The starting design is a 63-residue minibinder that lays its first strand along a strand of the bacterial preprotein translocase subunit SecB and rests its helix against a SecB helix. All structures and binding effects here are computed, not measured.

Target: MKKRESKIINNEYKLEALSLINCTFKMKPLHSPESSISVDIKPSIKNTIDRTHEVEIVTNIRGTELDENMEEGSSSRRKKPWLEFSATYFLVITETKKTKEKDNMVIEASIKAVWPFIREFSQNMFFRAGIPAIIVPMNLLEIEK

Starting binder: HKDLEPYESVLELSFFMELGGKDQRYYAKVVDKDGKEVVKPVDSDITLDELFEIIRELVKELQ

Modelled complex:
Amino acid sequence: MKKRESKIINNEYKLEALSLINCTFKMKPLHSPESSISVDIKPSIKNTIDRTHEVEIVTNIRGTELDENMEEGSSSRRKKPWLEFSATYFLVITETKKTKEKDNMVIEASIKAVWPFIREFSQNMFFRAGIPAIIVPMNLLEIEK
Amino acid sequence: HKDLEPYESVLELSFFMELGGKDQRYYAKVVDKDGKEVVKPVDSDITLDELFEIIRELVKELQ
Repeated sequence: MKKRESKIINNEYKLEALSLINCTFKMKPLHSPESSISVDIKPSIKNTIDRTHEVEIVTNIRGTELDENMEEGSSSRRKKPWLEFSATYFLVITETKKTKEKDNMVIEASIKAVWPFIREFSQNMFFRAGIPAIIVPMNLLEIEK
Repeated sequence: HKDLEPYESVLELSFFMELGGKDQRYYAKVVDKDGKEVVKPVDSDITLDELFEIIRELVKELQ
């Protein structure tokens, strides 16, 4: 593992607003000790006025489990979905310097800004639902200023 | 809406975890508009900066 400092976007963006504007949560009882958890993050810039960007970030966390009672040799092994959790965040982010920025820098800054909220909200929802804590990599909270 | 650079196609982070076990594997995955996927394993202690370096590599691979 290589240790690196954050570059170029640490002080070039100001977070003006962050809101959770939608969420859905659906869970079934988990019966298998084996489960796969995936986290999808879909960012999009919805509007740009001058150096201010409105960014939407949709997160989807899905849990699937392997069917333990399937016989070996069956051609239809199925993963059983047991968790579907979606959250949509809306951000307003402003460039603090006049630069020749690219849209991917705005998106990267937006995801970094919202990441602690994704983590906290997910952990709280899973705790309330009685799910063992799902660990989003903890070093992501150590994004330095 | 506009066509933007590959970051806007789909960014998917996938974590595999065995509940009740100790075997945890983490992956970064980028999926383009056509559904083509590139996947790379990552360490569980990866930082966001390191993750975006990997994502930039994966976006180039999709090209």

The starting design is the first incumbent, the running best against which each trial is compared.

## Trial 1

What follows from changing the binder's loop residue Glu8 to Tyr and first-strand Leu11 to Asn?

Prediction: The pair is predicted to be harmless, but the incumbent stays. Glu8 lies near the like-charged target Asp103, and Leu11 grazes target Ile41 and Lys42. The variant cannot be placed reliably, so the tie says little about either position.

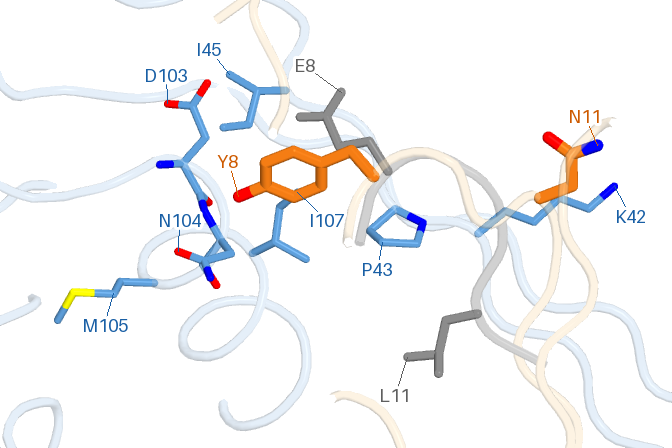
Glu8 to Tyr and Leu11 to Asn, overlaid on the earlier pose near target Lys42 and Asp103, with old side chains gray, new ones orange and target residues blue. Dashes in these pictures mark polar contacts in a single prediction; the text counts only contacts that most of the models share.

## Trial 2

How does the binder fare with first-strand Phe15 to Ser and helix Arg56 to Thr?

Prediction: It is predicted to bind more weakly. In the incumbent, Phe15 rests against target Val39 and Pro137, and Arg56 forms a salt bridge with target Glu108. The variant's placement is uncertain, and losing either the hydrophobic ring or the charge could be responsible.

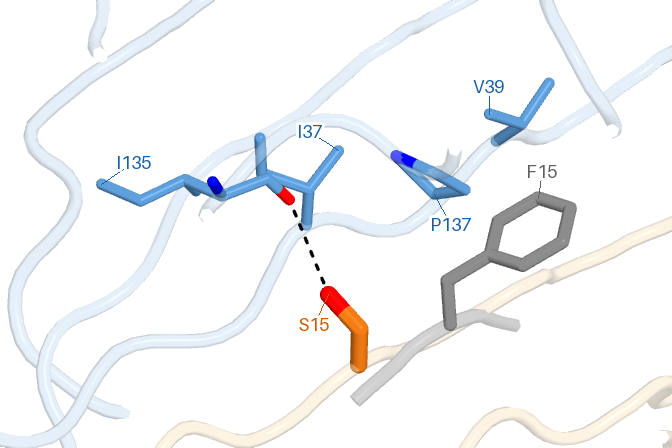
Phe15 to Ser, beside target Val39 and Pro137.

## Trial 3

What about Leu11 to Tyr with Arg56 to Leu?

Prediction: Predicted affinity is lower. No dependable pose emerges. Leucine cannot keep the salt bridge to target Glu108, a plausible cost, though the bulkier Tyr11 may also contribute.

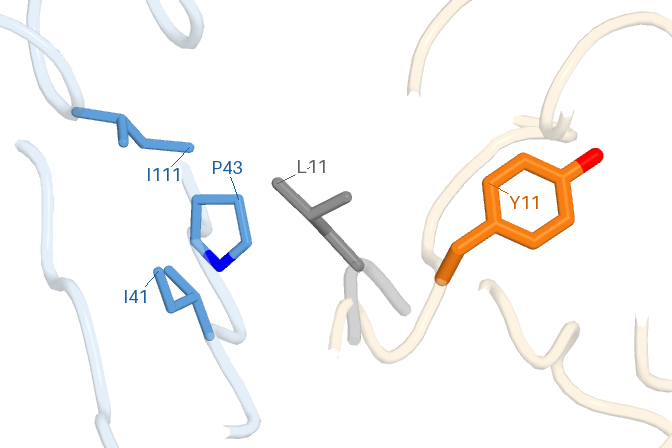
Leu11 to Tyr, overlaid on the earlier pose near target Ile41 and Pro43.

## Trial 4

What is the effect of first-strand Glu12 to Ile and second-strand Gln24 to Glu?

Prediction: The pair is expected to help, and both replacements enter the incumbent. Ile12 keeps the contact with target Asp40 without bringing two negative charges together, which probably relieves repulsion. Position 24 makes no lasting target contact either way, but its share is not isolated. The binder's Ser44 backbone also gains a hydrogen bond to target Asn139.

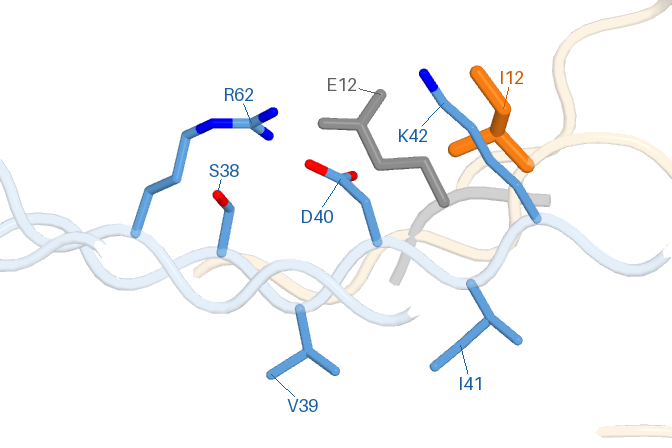
Glu12 to Ile, beside target Asp40 and Lys42.

## Trial 5

How do second-strand Tyr26 to Asp and Arg56 to Ala affect the binder?

Prediction: It is much less likely to bind, by the model. Tyr26 only brushes target Pro137, but aspartate would put a charge by that nonpolar ring, while alanine cannot bond with target Glu108. Without a reliable pose, both explanations are tentative.

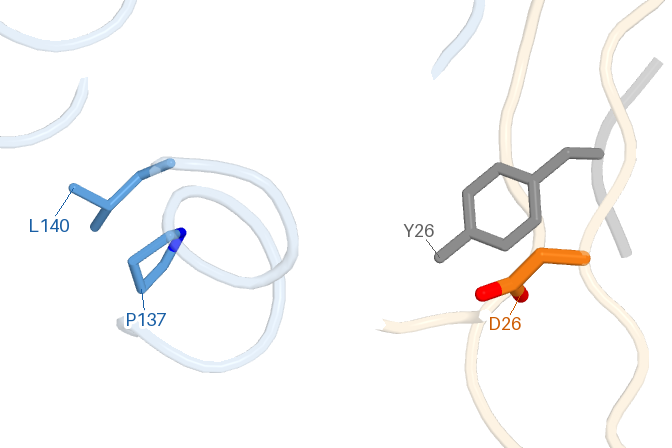
Tyr26 to Asp, near target Pro137 and Leu140.

## Trial 6

What happens with Ile12 to Thr and Arg56 to Tyr?

Prediction: Predicted affinity is about the same, so the incumbent stays. Thr12, also uncharged, still contacts target Asp40. Tyr56 trades the salt bridge for a hydrogen bond to the same target Glu108 and leans on target Asn104, while binder Leu4 gains contact with target Asp103. Position 56 may need the reach to bond with Glu108 more than it needs a charge.

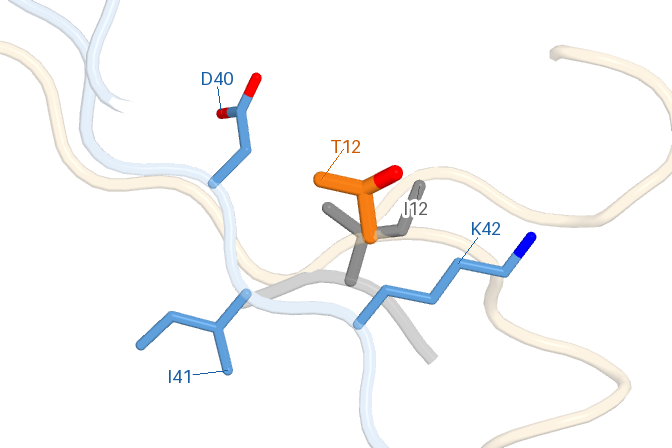
Ile12 to Thr, beside target Asp40.

## Trial 7

What comes of first-strand Leu13 to His and helix Asp49 to Lys?

Prediction: These replacements are predicted to be harmful. Leu13 pairs its backbone with target Ile41 and touches target Trp115, while Asp49 forms a salt bridge with target Lys112. The new pose is unresolved, but histidine is more polar than leucine, and Lys49 would turn an attraction into repulsion.

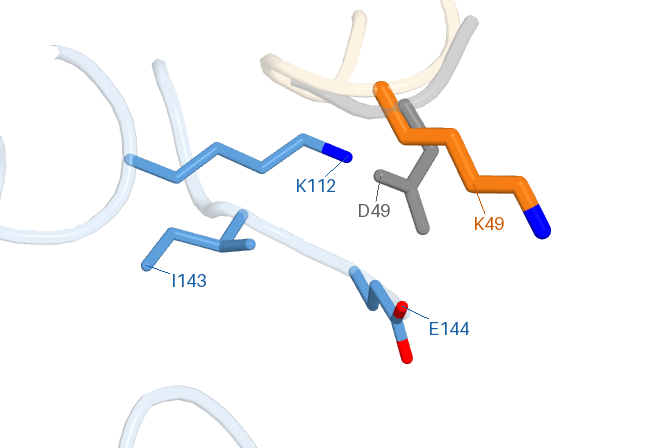
Asp49 to Lys, near target Lys112 and Glu144.

## Trial 8

How does the design respond to Phe15 to Tyr and helix Phe52 to Val?

Prediction: It is predicted to bind far more weakly. In this incumbent, Phe15 contacts target Trp115 and Leu140, and Phe52 lies across target Glu108, Ile111 and Lys112. No trustworthy pose results. The added hydroxyl may suit its nonpolar surroundings poorly, and valine may be too small to cover the target helix.

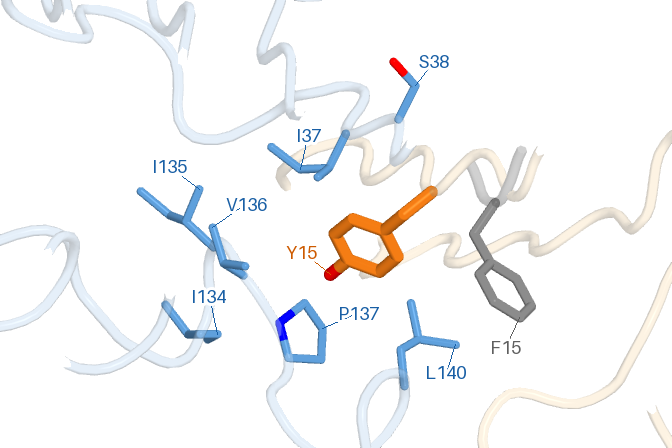
Phe15 to Tyr, overlaid on the earlier pose near target Pro137 and Leu140.

## Trial 9

And Phe15 to Asp with Phe52 to Asn?

Prediction: Predicted affinity is far lower. Both rings give way to small polar groups, and the binder cannot be positioned with confidence. Lost hydrophobic contact is the likely cause, though the two sites cannot be separated.

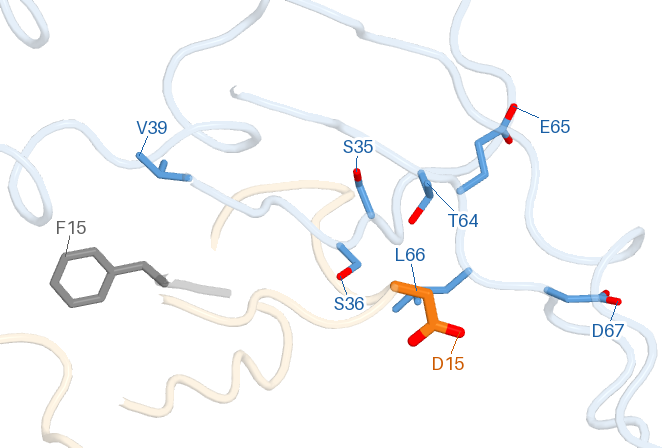
Phe15 to Asp, overlaid on the earlier pose with target Ser36, Val39 and Leu66.

## Trial 10

What follows from Glu8 to Lys and first-strand Gly20 to Arg?

Prediction: The binder is predicted to bind much more tightly, and both replacements join the incumbent. Gly20 hardly reaches target Glu34, whereas Arg20 lies against target Leu66 and hydrogen-bonds to the backbone of target Asp67 and Met70. Its length and hydrogen-bond donors seem well suited to this loop.

The pose shifts: binder Tyr7 now bonds to target Glu108, binder Phe16 touches target Gly73, and binder Glu18 bonds to that glycine's backbone. Position 8 has no persistent contact before or after, yet its charge reversal may contribute.

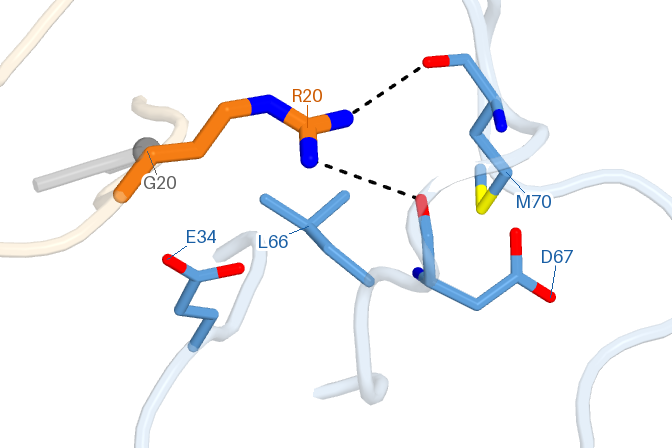
Gly20 to Arg, with target Glu34, Leu66, Asp67 and Met70.

## Trial 11

What is the effect of loop Tyr7 to Trp and second-strand Tyr27 to Phe?

Prediction: The pair is expected to hurt. Trp7 still touches target Asn104 and Ile107 but loses both contact and hydrogen bond with Glu108. Phe27 keeps target Gly73 and adds Glu72, so the missing hydroxyl at position 7 is the likelier cause.

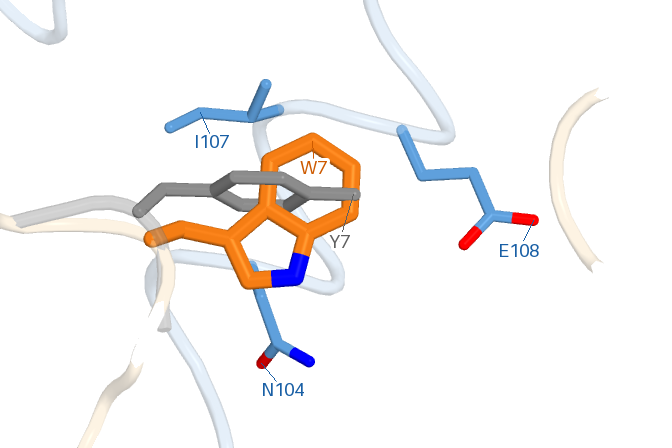
Tyr7 to Trp, beside target Asn104, Ile107 and Glu108.

## Trial 12

How does the binder fare with first-strand Glu18 to Lys and Tyr26 to Phe?

Prediction: It is far less likely to bind, by the model. Lys18 leaves target Leu66 and Gly73 for a salt bridge with target Glu34, while Phe26 stays against target Pro137. The strand pairing slips by two residues: binder Leu11 and Leu13 take over target Ile41 and Val39 from Leu13 and Phe15. Binder Ser14 also loses its hydrogen bond to target Asp40. The new salt bridge apparently cannot compensate.

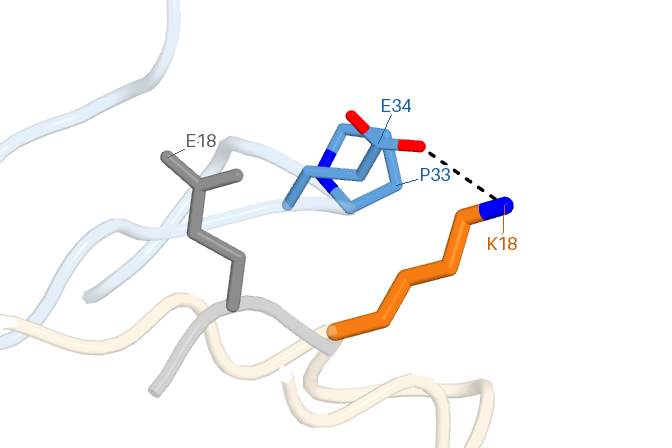
Glu18 to Lys near target Pro33 and Glu34, with the old binder overlaid on the new pose.

## Trial 13

What about third-strand Glu37 to Leu and loop Asp45 to Asn?

Prediction: They are predicted to be very harmful. Glu37 only grazes target Ser75, and Asp45 and both new residues lack stable target contacts. Elsewhere, binder Tyr7 loses target Ile107, and binder Arg20 loses its bond to target Met70. The local contacts do not explain so large an effect.

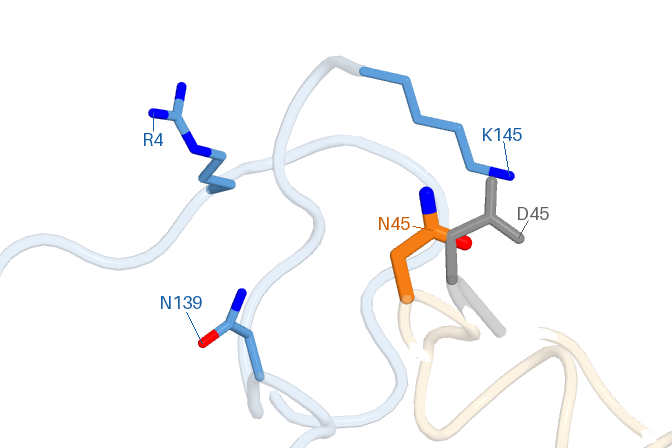
Asp45 to Asn, with target Arg4, Asn139 and Lys145.

## Trial 14

What happens with Leu11 to Glu and Phe15 to Ile?

Prediction: The pair is predicted to be harmless, and the incumbent stays. Glu11 adds a salt bridge to target Lys42. Ile15 retains backbone pairing with target Val39 and contact with Leu140, but loses Pro137. Binder Ser14 gains contacts with target Val39 and Asp40, while binder Tyr7 loses target Asn104. Gains may offset losses, and position 15 seems to accept another hydrophobic side chain.

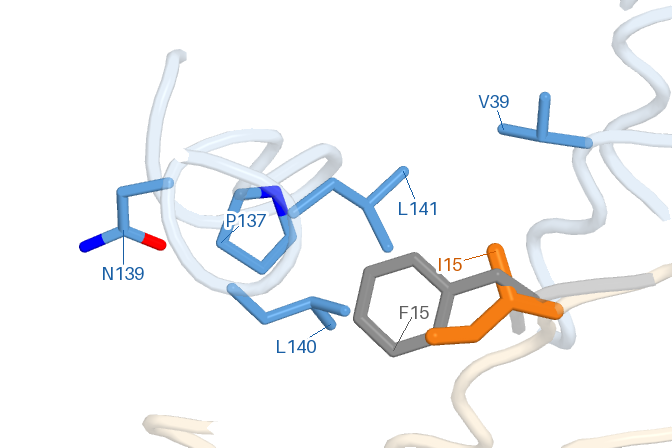
Phe15 to Ile, near target Val39, Pro137 and Leu140.

## Trial 15

What comes of loop Asp3 to Gln and helix Leu48 to Phe?

Prediction: Predicted affinity is lower. Gln3 gives up a marginal contact with target Asp103. Phe48 keeps target Lys112 and Trp115 and adds Leu140 and Leu141, but binder Arg20 loses its bond to target Met70. The larger ring may disturb the fit despite touching more.

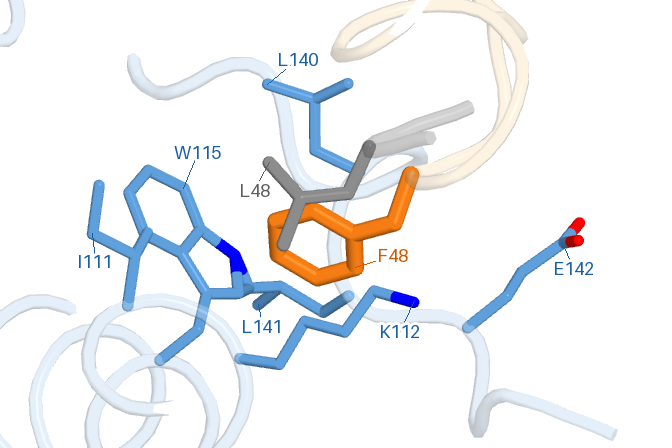
Leu48 to Phe, among target Lys112, Trp115, Leu140 and Leu141.

## Trial 16

How does the design respond to Tyr26 to Phe and Glu37 to Asp?

Prediction: It is predicted to bind much more weakly. Phe26 leaves target Pro137 and only skims Asn139, while Asp37 loses the faint contact with target Ser75. These small changes do not readily account for the drop, and neither replacement is tested alone.

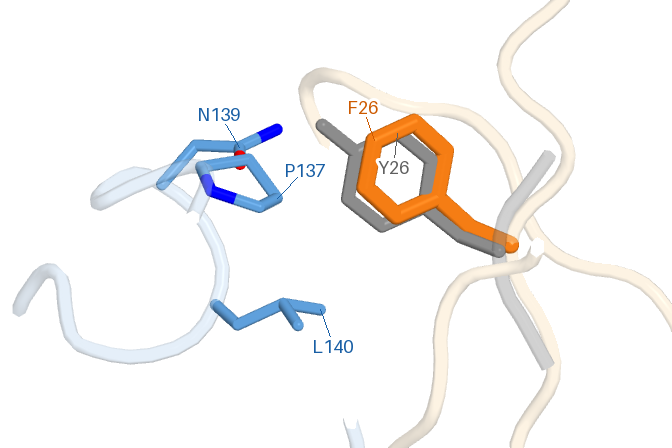
Tyr26 to Phe, near target Pro137, Asn139 and Leu140.

## The resulting design

The overall best comes from trial 10 and carries Glu8 to Lys, Glu12 to Ile, Gly20 to Arg and Gln24 to Glu. Its interface is modelled with confidence, and its predicted affinity is far higher than the starting design's.

Final binder: HKDLEPYKSVLILSFFMELRGKDERYYAKVVDKDGKEVVKPVDSDITLDELFEIIRELVKELQ

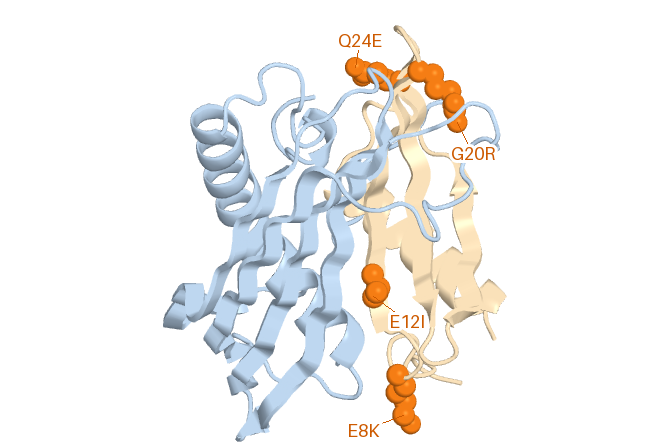
The whole final complex, with the target pale blue, the binder pale orange and side chains that differ from the start as orange spheres.

## What SecB wants from a binder

The predictions favor a strand whose positions 13, 15, 17 and 19 pair by backbone with target Ile41, Val39, Ile37 and Ser35. Along it, they favor an uncharged residue at 12 beside target Asp40, a hydrophobic one at 15, and Glu18 and Arg20 engaging the target loop from Leu66 to Gly73.

Against the target helix, they favor binder Leu48 and Phe52 for hydrophobic contact, an acid at 49 for target Lys112, and side chains at 7 and 56 that can bond to target Glu108.

Since every trial changes two residues, single-position lessons remain inferences. The predictions argue against like charges face to face, polar groups at 15 or 52, and a slipped strand pairing. They also favor keeping binder Tyr26 and Glu37, as every variant altering either has much lower predicted affinity.